Design review of a minibinder against a Streptomyces phage tail assembly protein

Target sequence: MTFSCADAMAEVENDYKSFELETRAGKSVKLKNLLLLPDAGLKSAMTILGSLDGAKGAGDVSELMPKLRDLLVLVADDTAALKREMADWPVGMAMTVVSAWQEATELGEAQPSEG

Starting binder sequence: DERIITVVELQIQLVTFIYNTYAAFYAEAAAALAAAEEDEEEAEELEELMEELEKLIKRKKRQKKKLEKLLKKLEKEAAANS

Predicted complex (target, then binder):
């Protein structure tokens, strides 16, 4: 029996939901579950989220938007399409998408397996 | 297994950030509502926004509690394996 890495990766991606975003240009962008990121991506996510702790409050919107965009680009499968879509987003739109992505990729819904 | 714990910790950070930001939006809407004395249309819009924000904040707080329970479970499993 030959172990297929492609089949195994497809099963992992099927088990850990990602969020699908349709851009206004009609492109489909997948925002990946954090579990699907390589280790370097997880380190980048840790850095971005750590910097968001310092940006809370109404007066930090100018620092907030670049970090929200960086986070979404980090997890996107089509970064060019996402960047084009986000170019004119207000902070409320960015927060809506981040919130939807977080909810769609939340880990608490997975069924435990007996192991 | 440390990878899963790291991701759950990141999700807790993320959901905490989200509801803190929504709480800030709620506070801004409340201040604007207090200032919108003569504009009933603006006041109604602000009240609807505040109600929506309350629902979102409540949902994110529930999600945070679920993630914290998951983190404790995973940390117990990791300790048992060490």
């Amino acid at each position: 029996m030959t172990f297929s890495c492609a089949d195994a990766m497809a099963e992992v991606e099927n088990d850990y939901k990602s969020f699908e975003l349709e851009t206004r240009a009609g492109k489909s962008v997948k925002l990946k579950n954090l579990l699907l990121l390589p280790d370097a991506g997880l380190k980048s996510a840790m850095t971005i989220l750590g910097s968001l702790d310092g940006a809370k409050g109404a007066g930090d919107v100018s620092e907030l938007m670049p970090k929200l965009r960086d986070l979404l680009v980090l997890v996107a499968d089509d970064t060019a399409a996402l960047k084009r879509e986000m170019a004119d987003w207000p902070v409320g739109m960015a927060m809506t998408v981040v919130s939807a992505w977080q909810e769609a990729t939340e880990l608490g819904e997975a069924q435990p397996s007996e192991g | 297994d440390e990878r899963i714990i790291t991701v759950v910790e990141l999700q807790i950070q993320l959901v905490t950030f989200i509801y803190n930001t929504y709480a800030a939006f709620y506070a801004e809407a409340a201040a604007a509502l207090a200032a919108a004395e003569e504009d009933e249309e603006e006041a109604e819009e602000l009240e609807e926004l505040m109600e929506e924000l309350e629902k979102l904040i409540k949902r994110k707080k529930r999600q945070k509690k679920k993630l914290e329970k998951l983190l404790k479970k995973l940390e117990k499993e990791a300790a048992a394996n060490s």

All structures and binding outcomes here come from computation, and none has been measured.

The first variant combines Arg3Phe, Ile4Ala and Gln11Asn in the binder's first helix and is expected to hurt binding, so the starting design remains the reference. Arg3 forms a salt bridge with target Asp39 and hydrogen-bonds to the backbone of target Leu35 and Leu37. Phenylalanine can do neither, and only grazes target Tyr16. Ala4 makes no lasting contact, the shorter Asn11 loses the hydrogen bond to target Gln102, and the binder shifts position.

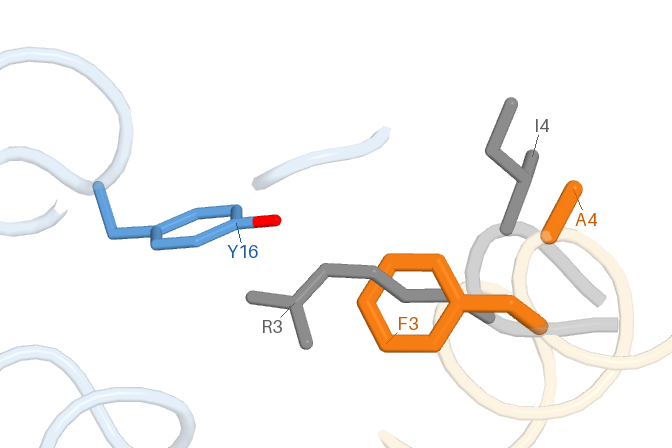
Arg3Phe and Ile4Ala near target Tyr16, with the old binder overlaid on the new pose, old side chains in gray, new ones in orange and target residues in blue. Here and below, any dashes link polar atoms that lie close in one sampled model; a bond that most other predictions lack is treated as absent in the text.

Thr21Phe with Arg59Lys is expected to make no real difference, and the reference stays. Phe21 extends threonine's contact with target Met95 to Leu64 and Val91, but binder Phe25 loses Met95, so one contact may simply replace another. In the second helix, Lys59 keeps the salt bridge to target Glu103.

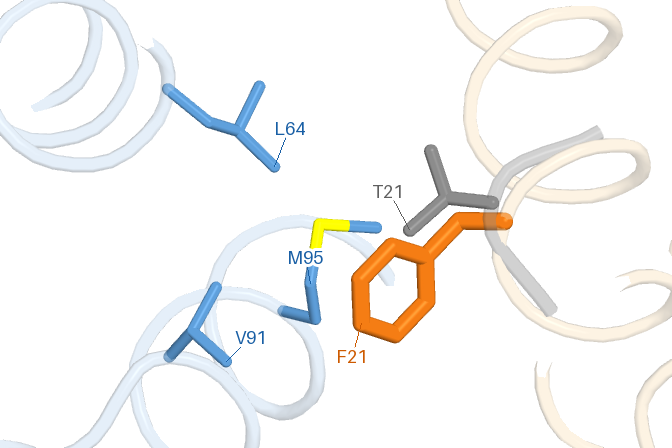
Thr21Phe beside target Leu64, Val91 and Met95.

Combining Val7Asn, Leu10Val and Lys60Thr is expected to hurt. Val7 sits among target Leu34, Leu35, Leu42 and Leu107, and the polar asparagine retains only Leu35. Val10 still touches target Met46 but falls short of Leu49, while Thr60 gives up lysine's hydrogen bonds to target Ser99 and Gln102. Any of these losses could contribute.

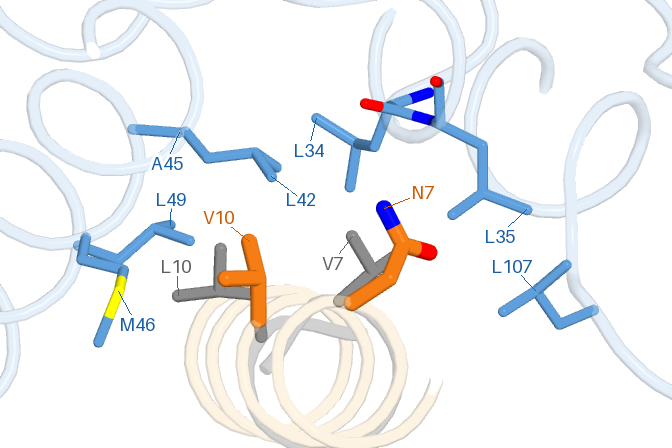
Leu10Val and Val7Asn among target Leu34, Leu35, Leu42, Met46, Leu49 and Leu107.

Arg3Gln and Phe17Leu together are also expected to hurt. Gln3 is uncharged and holds none of arginine's contacts around target Asp39. Phe17 spans a hydrophobic pocket formed by target Leu52, Leu64, Leu68 and Met95. The smaller leucine picks up target Leu49 but loses Leu64 and Met95, suggesting that it fills the pocket less well.

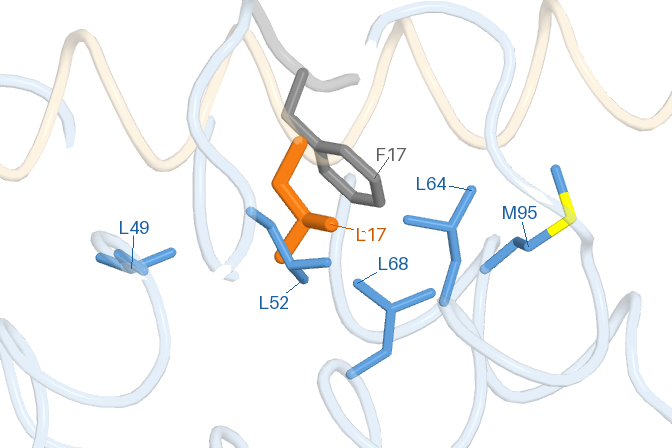
Phe17Leu with target Leu49, Leu52, Leu64, Leu68 and Met95.

The variant carrying Phe17Ser and Phe25His is expected to hurt binding. Ser17 only brushes target Leu52 and Leu64, probably leaving much of the pocket empty. His25 moves from target Met95 to Val61, so neither position now covers the methionine.

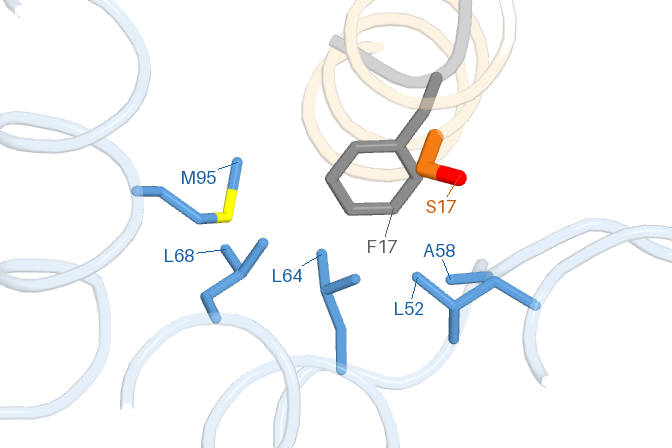
Phe17Ser near target Leu52, Leu64, Leu68 and Met95.

With Val8Ala and Gln63Glu, binding is expected to stay about level, and neither is kept. Binder position 8 only skims target Leu107 with either side chain. Glu63 still lies against target Glu106 and adds a hydrogen bond to Gln102, but it brings a negative charge near target Glu103 and Glu106. The two effects may cancel.

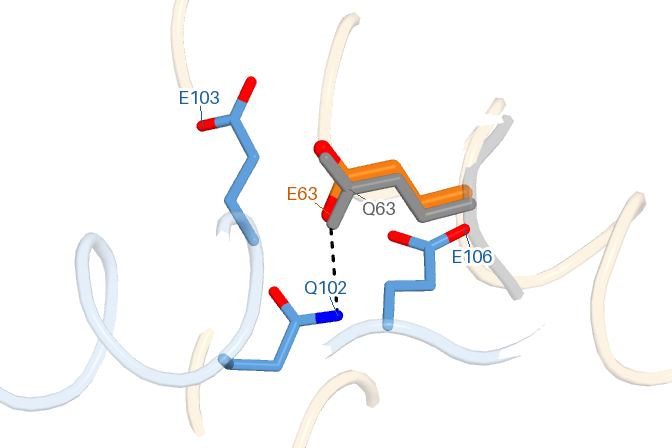
Gln63Glu beside target Gln102, Glu103 and Glu106.

Leu10His, Thr21Leu and Lys73Leu are expected to hurt badly as a group. The variant cannot be placed reliably on the target, so there are no new contacts to read. Lys73 has no stable target contact in the reference, and position 21 has already accepted a large hydrophobic residue. Suspicion therefore falls on the polar histidine ring replacing a leucine that rests against target Met46 and Leu49.

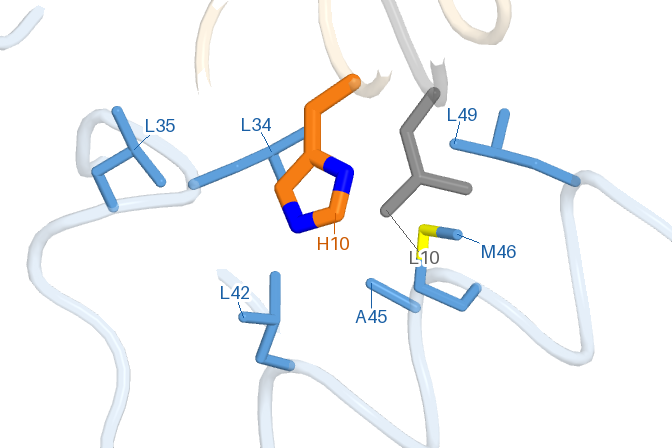
Leu10His with target Leu34, Leu42, Met46 and Leu49.

A variant with Val7Thr, Phe25Tyr and Arg59Tyr is expected to hurt. Threonine has valine's shape but carries a hydroxyl, and it keeps target Leu34 and Leu35 while losing Leu42 and Leu107. As with asparagine, polarity seems to suit this leucine cluster poorly. Tyr25 keeps target Met95, and Tyr59 reduces the salt bridge with target Glu103 to a neutral hydrogen bond.

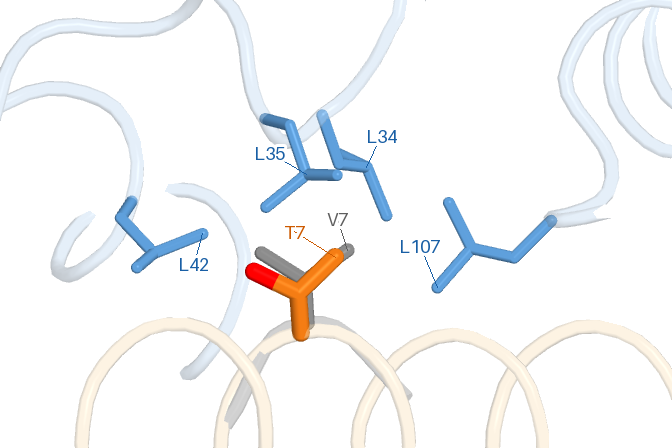
Val7Thr among target Leu34, Leu35, Leu42 and Leu107.

Making Arg3Lys, Leu10Asn and Asn20Arg together is expected to hurt as well. Lys3 preserves the salt bridge to target Asp39 and the bond to the Leu37 backbone, but loses the bond to Leu35. Asn10 still meets target Met46 and Leu49, although burying an amide against them probably costs hydration that they cannot repay. Position 20 stays peripheral, grazing target Asp53 instead of Lys56.

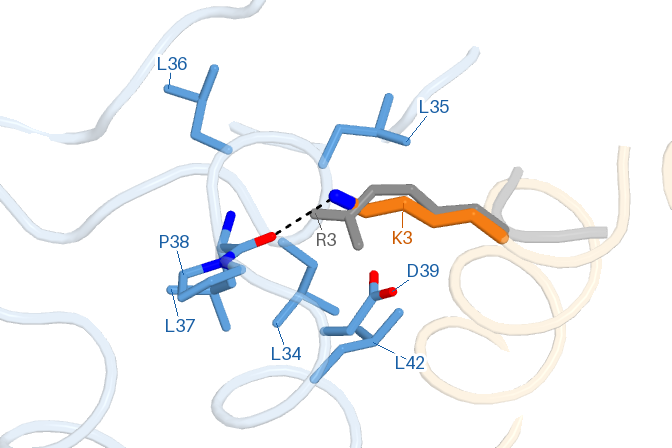
Arg3Lys beside target Leu35, Leu37, Asp39 and Leu42.

Leu14Glu paired with Phe25His is expected to hurt. Glu14 touches the same target residues as leucine, Leu49, Trp101 and Gln102, but now presses a charge into a largely hydrophobic site. Unchanged neighbors can thus hide a likely penalty. His25 also fails to hold any target contact, and binder Gln11 turns from target Gln102 toward the backbone of Thr105 and Leu107.

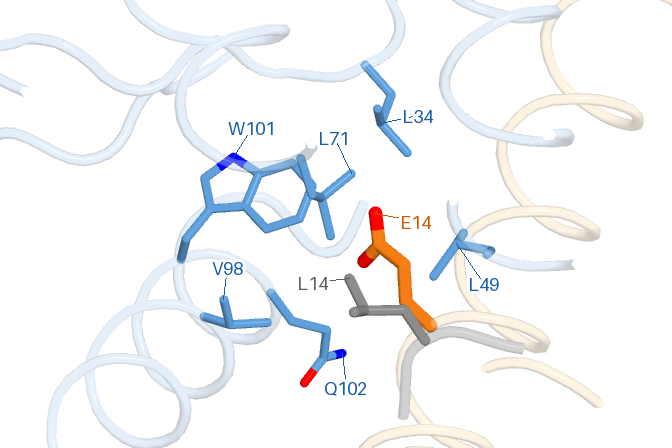
Leu14Glu with target Leu49, Val98, Trp101 and Gln102.

Gln13Asn, Leu14Phe and Leu70Val are expected to leave binding much as it is, so the reference holds. Phe14 keeps leucine's partners and also reaches target Leu52, Leu71 and Val98, suggesting room for a larger hydrophobic group. Asn13 hydrogen-bonds to the backbone of target Leu49, Leu52 and Gly54. These gains may be offset as Val70 slips from target Leu107 to Gly108 and binder Arg3 loses its backbone hydrogen bonds.

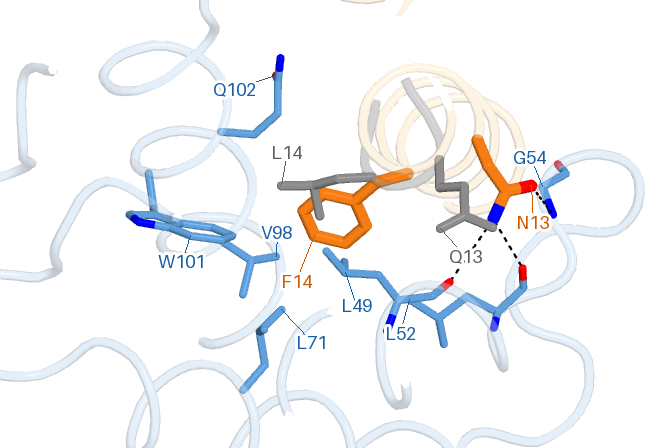
Leu14Phe and Gln13Asn among target Leu49, Leu52, Gly54, Leu71, Val98 and Trp101.

For Gln13Met, Gln63Asp and Leu70Ile, little change is expected, and none is adopted. Met13 settles against target Leu49, which glutamine only brushes. Against that, Asp63 puts a negative charge near target Glu106, and Ile70 loosens the contact with target Leu107.

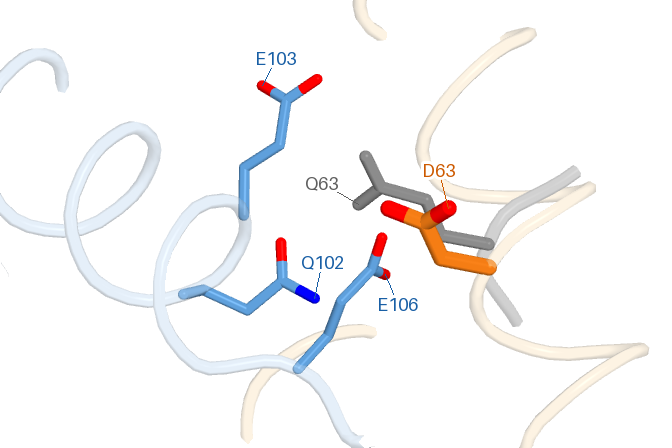
Gln63Asp near target Gln102, Glu103 and Glu106.

Leu10Val, Val15Thr and Phe25Val in combination are expected to hurt. Val10 touches target Leu34 and Met46 but again misses Leu49. Thr15 turns a nonpolar contact with target Gln102 into a hydrogen bond. Val25 only skims target Val61 and Val91, and both it and binder Phe17 lose target Met95. The reduced hydrophobic cover plausibly outweighs the new bond.

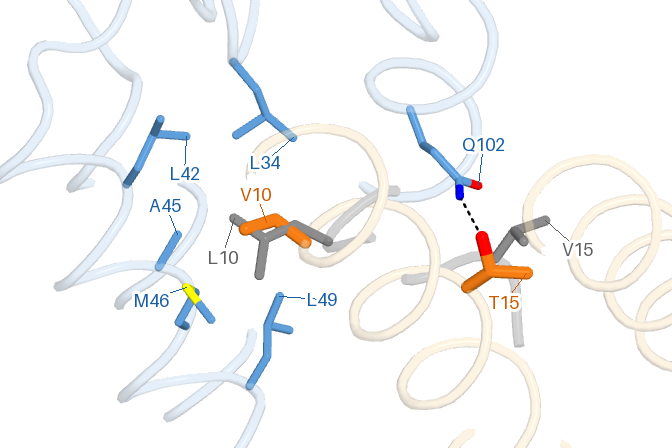
Leu10Val and Val15Thr with target Leu34, Met46, Leu49 and Gln102.

Pairing Phe17Leu with Phe25Pro is expected to hurt severely. Leu17 now makes only glancing contact with the pocket around target Leu52, Leu64 and Leu68, and Pro25 does not engage the target. Both aromatic rings are gone, and proline, which lacks a backbone hydrogen-bond donor, may also distort the binder's helix.

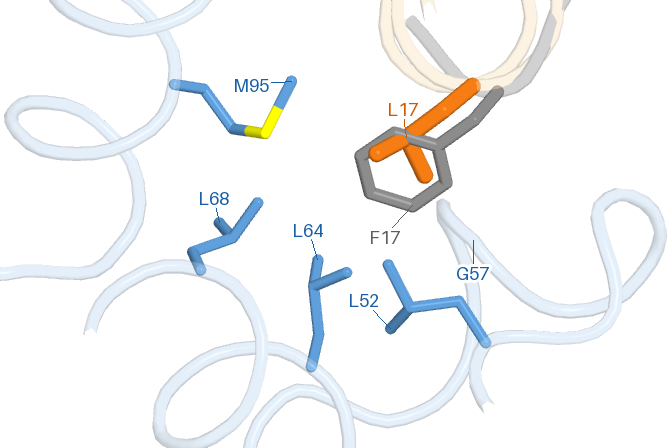
Phe17Leu near target Leu52, Leu64, Leu68 and Met95.

Val8Ala, Gln13Met and Lys66Arg together are expected to help, and this variant becomes the reference. Ala8 remains marginal beside target Leu107, while Met13 again adds hydrophobic contact with target Leu49. In the second helix, Arg66 forms a salt bridge with target Glu106 in place of lysine's with Glu109, and binder Leu10 also gains target Ala45. Ala8 and Met13 have each appeared in neutral variants, which points toward Arg66. However, those variants also carried an acid at position 63 that could have masked a benefit, so the credit cannot be assigned.

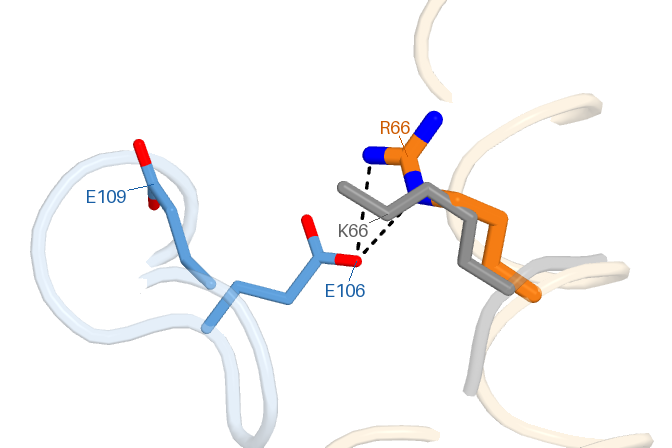
Lys66Arg beside target Glu106 and Glu109.

Adding Ile18Pro and Phe25Trp is expected to help, and both are carried into a new reference. Phe25 rests on target Val91 and Met95 before the change. Trp25 keeps Val91, lies against target Gly59 and hydrogen-bonds to its backbone, a good use of a large ring that carries a donor. Binder Ala24 meets target Ala58, and binder Lys60 gains a salt bridge to target Glu103. Pro18, by contrast, gives up isoleucine's contacts with target Val98, Ser99 and Gln102 and only grazes Met95. Its contacts do not explain a gain, and the pair does not show whether proline contributes or is merely tolerated.

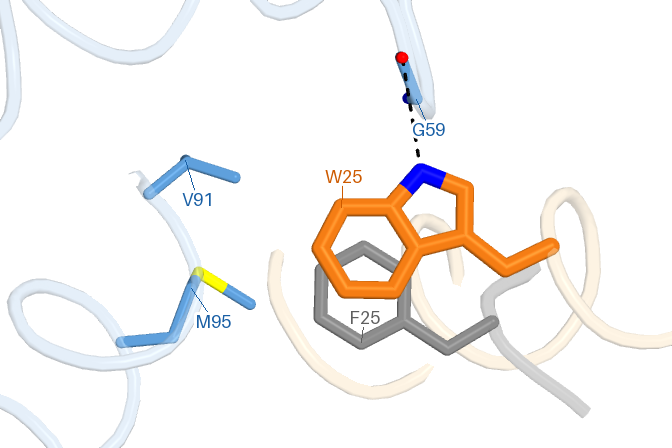
Phe25Trp with target Gly59, Val91 and Met95.

Leu10Tyr with Gln63Asn is expected to hurt a great deal, and the reference is unchanged. Tyr10 keeps target Leu34, Ala45, Met46 and Leu49 and adds Leu42, but its bulk and hydroxyl may fit poorly there. Nearby, binder Phe17 loses target Leu49 and binder Arg3 loses its bond to the Leu35 backbone. The shorter Asn63 also drops the hydrogen bond that glutamine makes to target Glu103 in this reference. Other substitutions at 63 came in neutral variants, making Tyr10 the likelier cause.

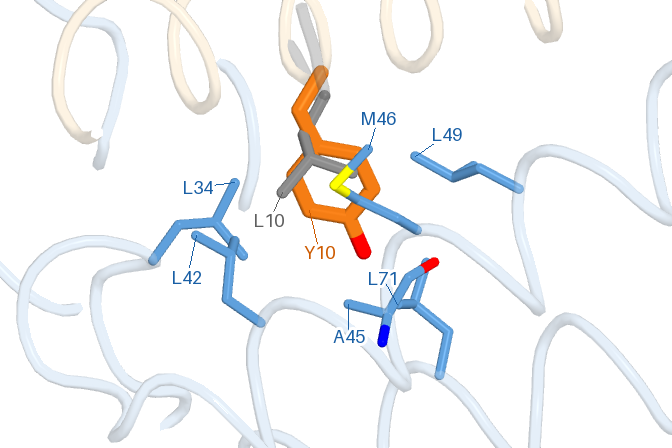
Leu10Tyr among target Leu34, Leu42, Ala45, Met46 and Leu49.

The best design overall carries Val8Ala, Gln13Met, Ile18Pro, Phe25Trp and Lys66Arg. It is predicted to bind far better than the starting design, and its interface is modelled with confidence.

Final binder sequence: DERIITVAELQIMLVTFPYNTYAAWYAEAAAALAAAEEDEEEAEELEELMEELEKLIKRKKRQKKRLEKLLKKLEKEAAANS

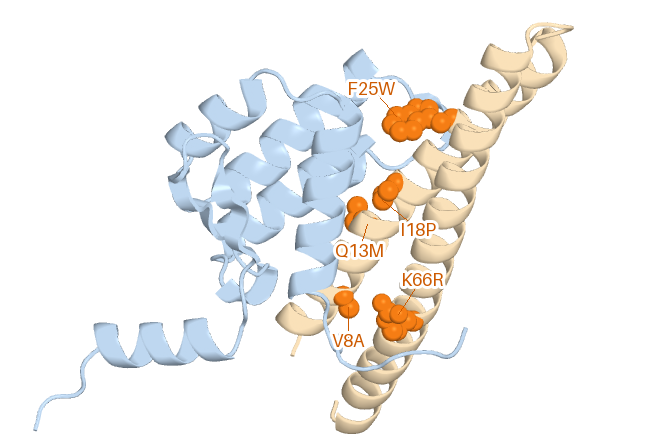
The whole final complex, with the target in pale blue, the binder in pale orange and side chains that differ from the start as orange spheres.

The predictions favor a hydrophobic face along the binder's first helix, although every substitution was tested alongside others and each preference is an inference. Binder Val7 suits the cluster around target Leu34, Leu35 and Leu107. Leu10 suits target Met46 and Leu49, where smaller, polar and aromatic replacements all came with worse predictions. Position 14 accepts leucine or phenylalanine beside target Trp101, and Phe17 fills the pocket of target Leu52, Leu64, Leu68 and Met95. The best design extends this face with Met13 against target Leu49 and Trp25, accompanied by Pro18, against target Gly59 and Val91.

Around that face, the predictions favor positive charges and hydrogen-bond donors: binder Arg3 at target Asp39 and the neighboring backbone, binder Gln11 at target Gln102, and binder Arg59, Lys60 and Arg66 at target Glu103 and Glu106. Acids at binder position 63 bring no predicted gain. The changes to avoid are polar or charged side chains at binder positions 7, 10 and 14, a bulky ring at 10, smaller residues at 17 and 25, and the loss of arginine at 3.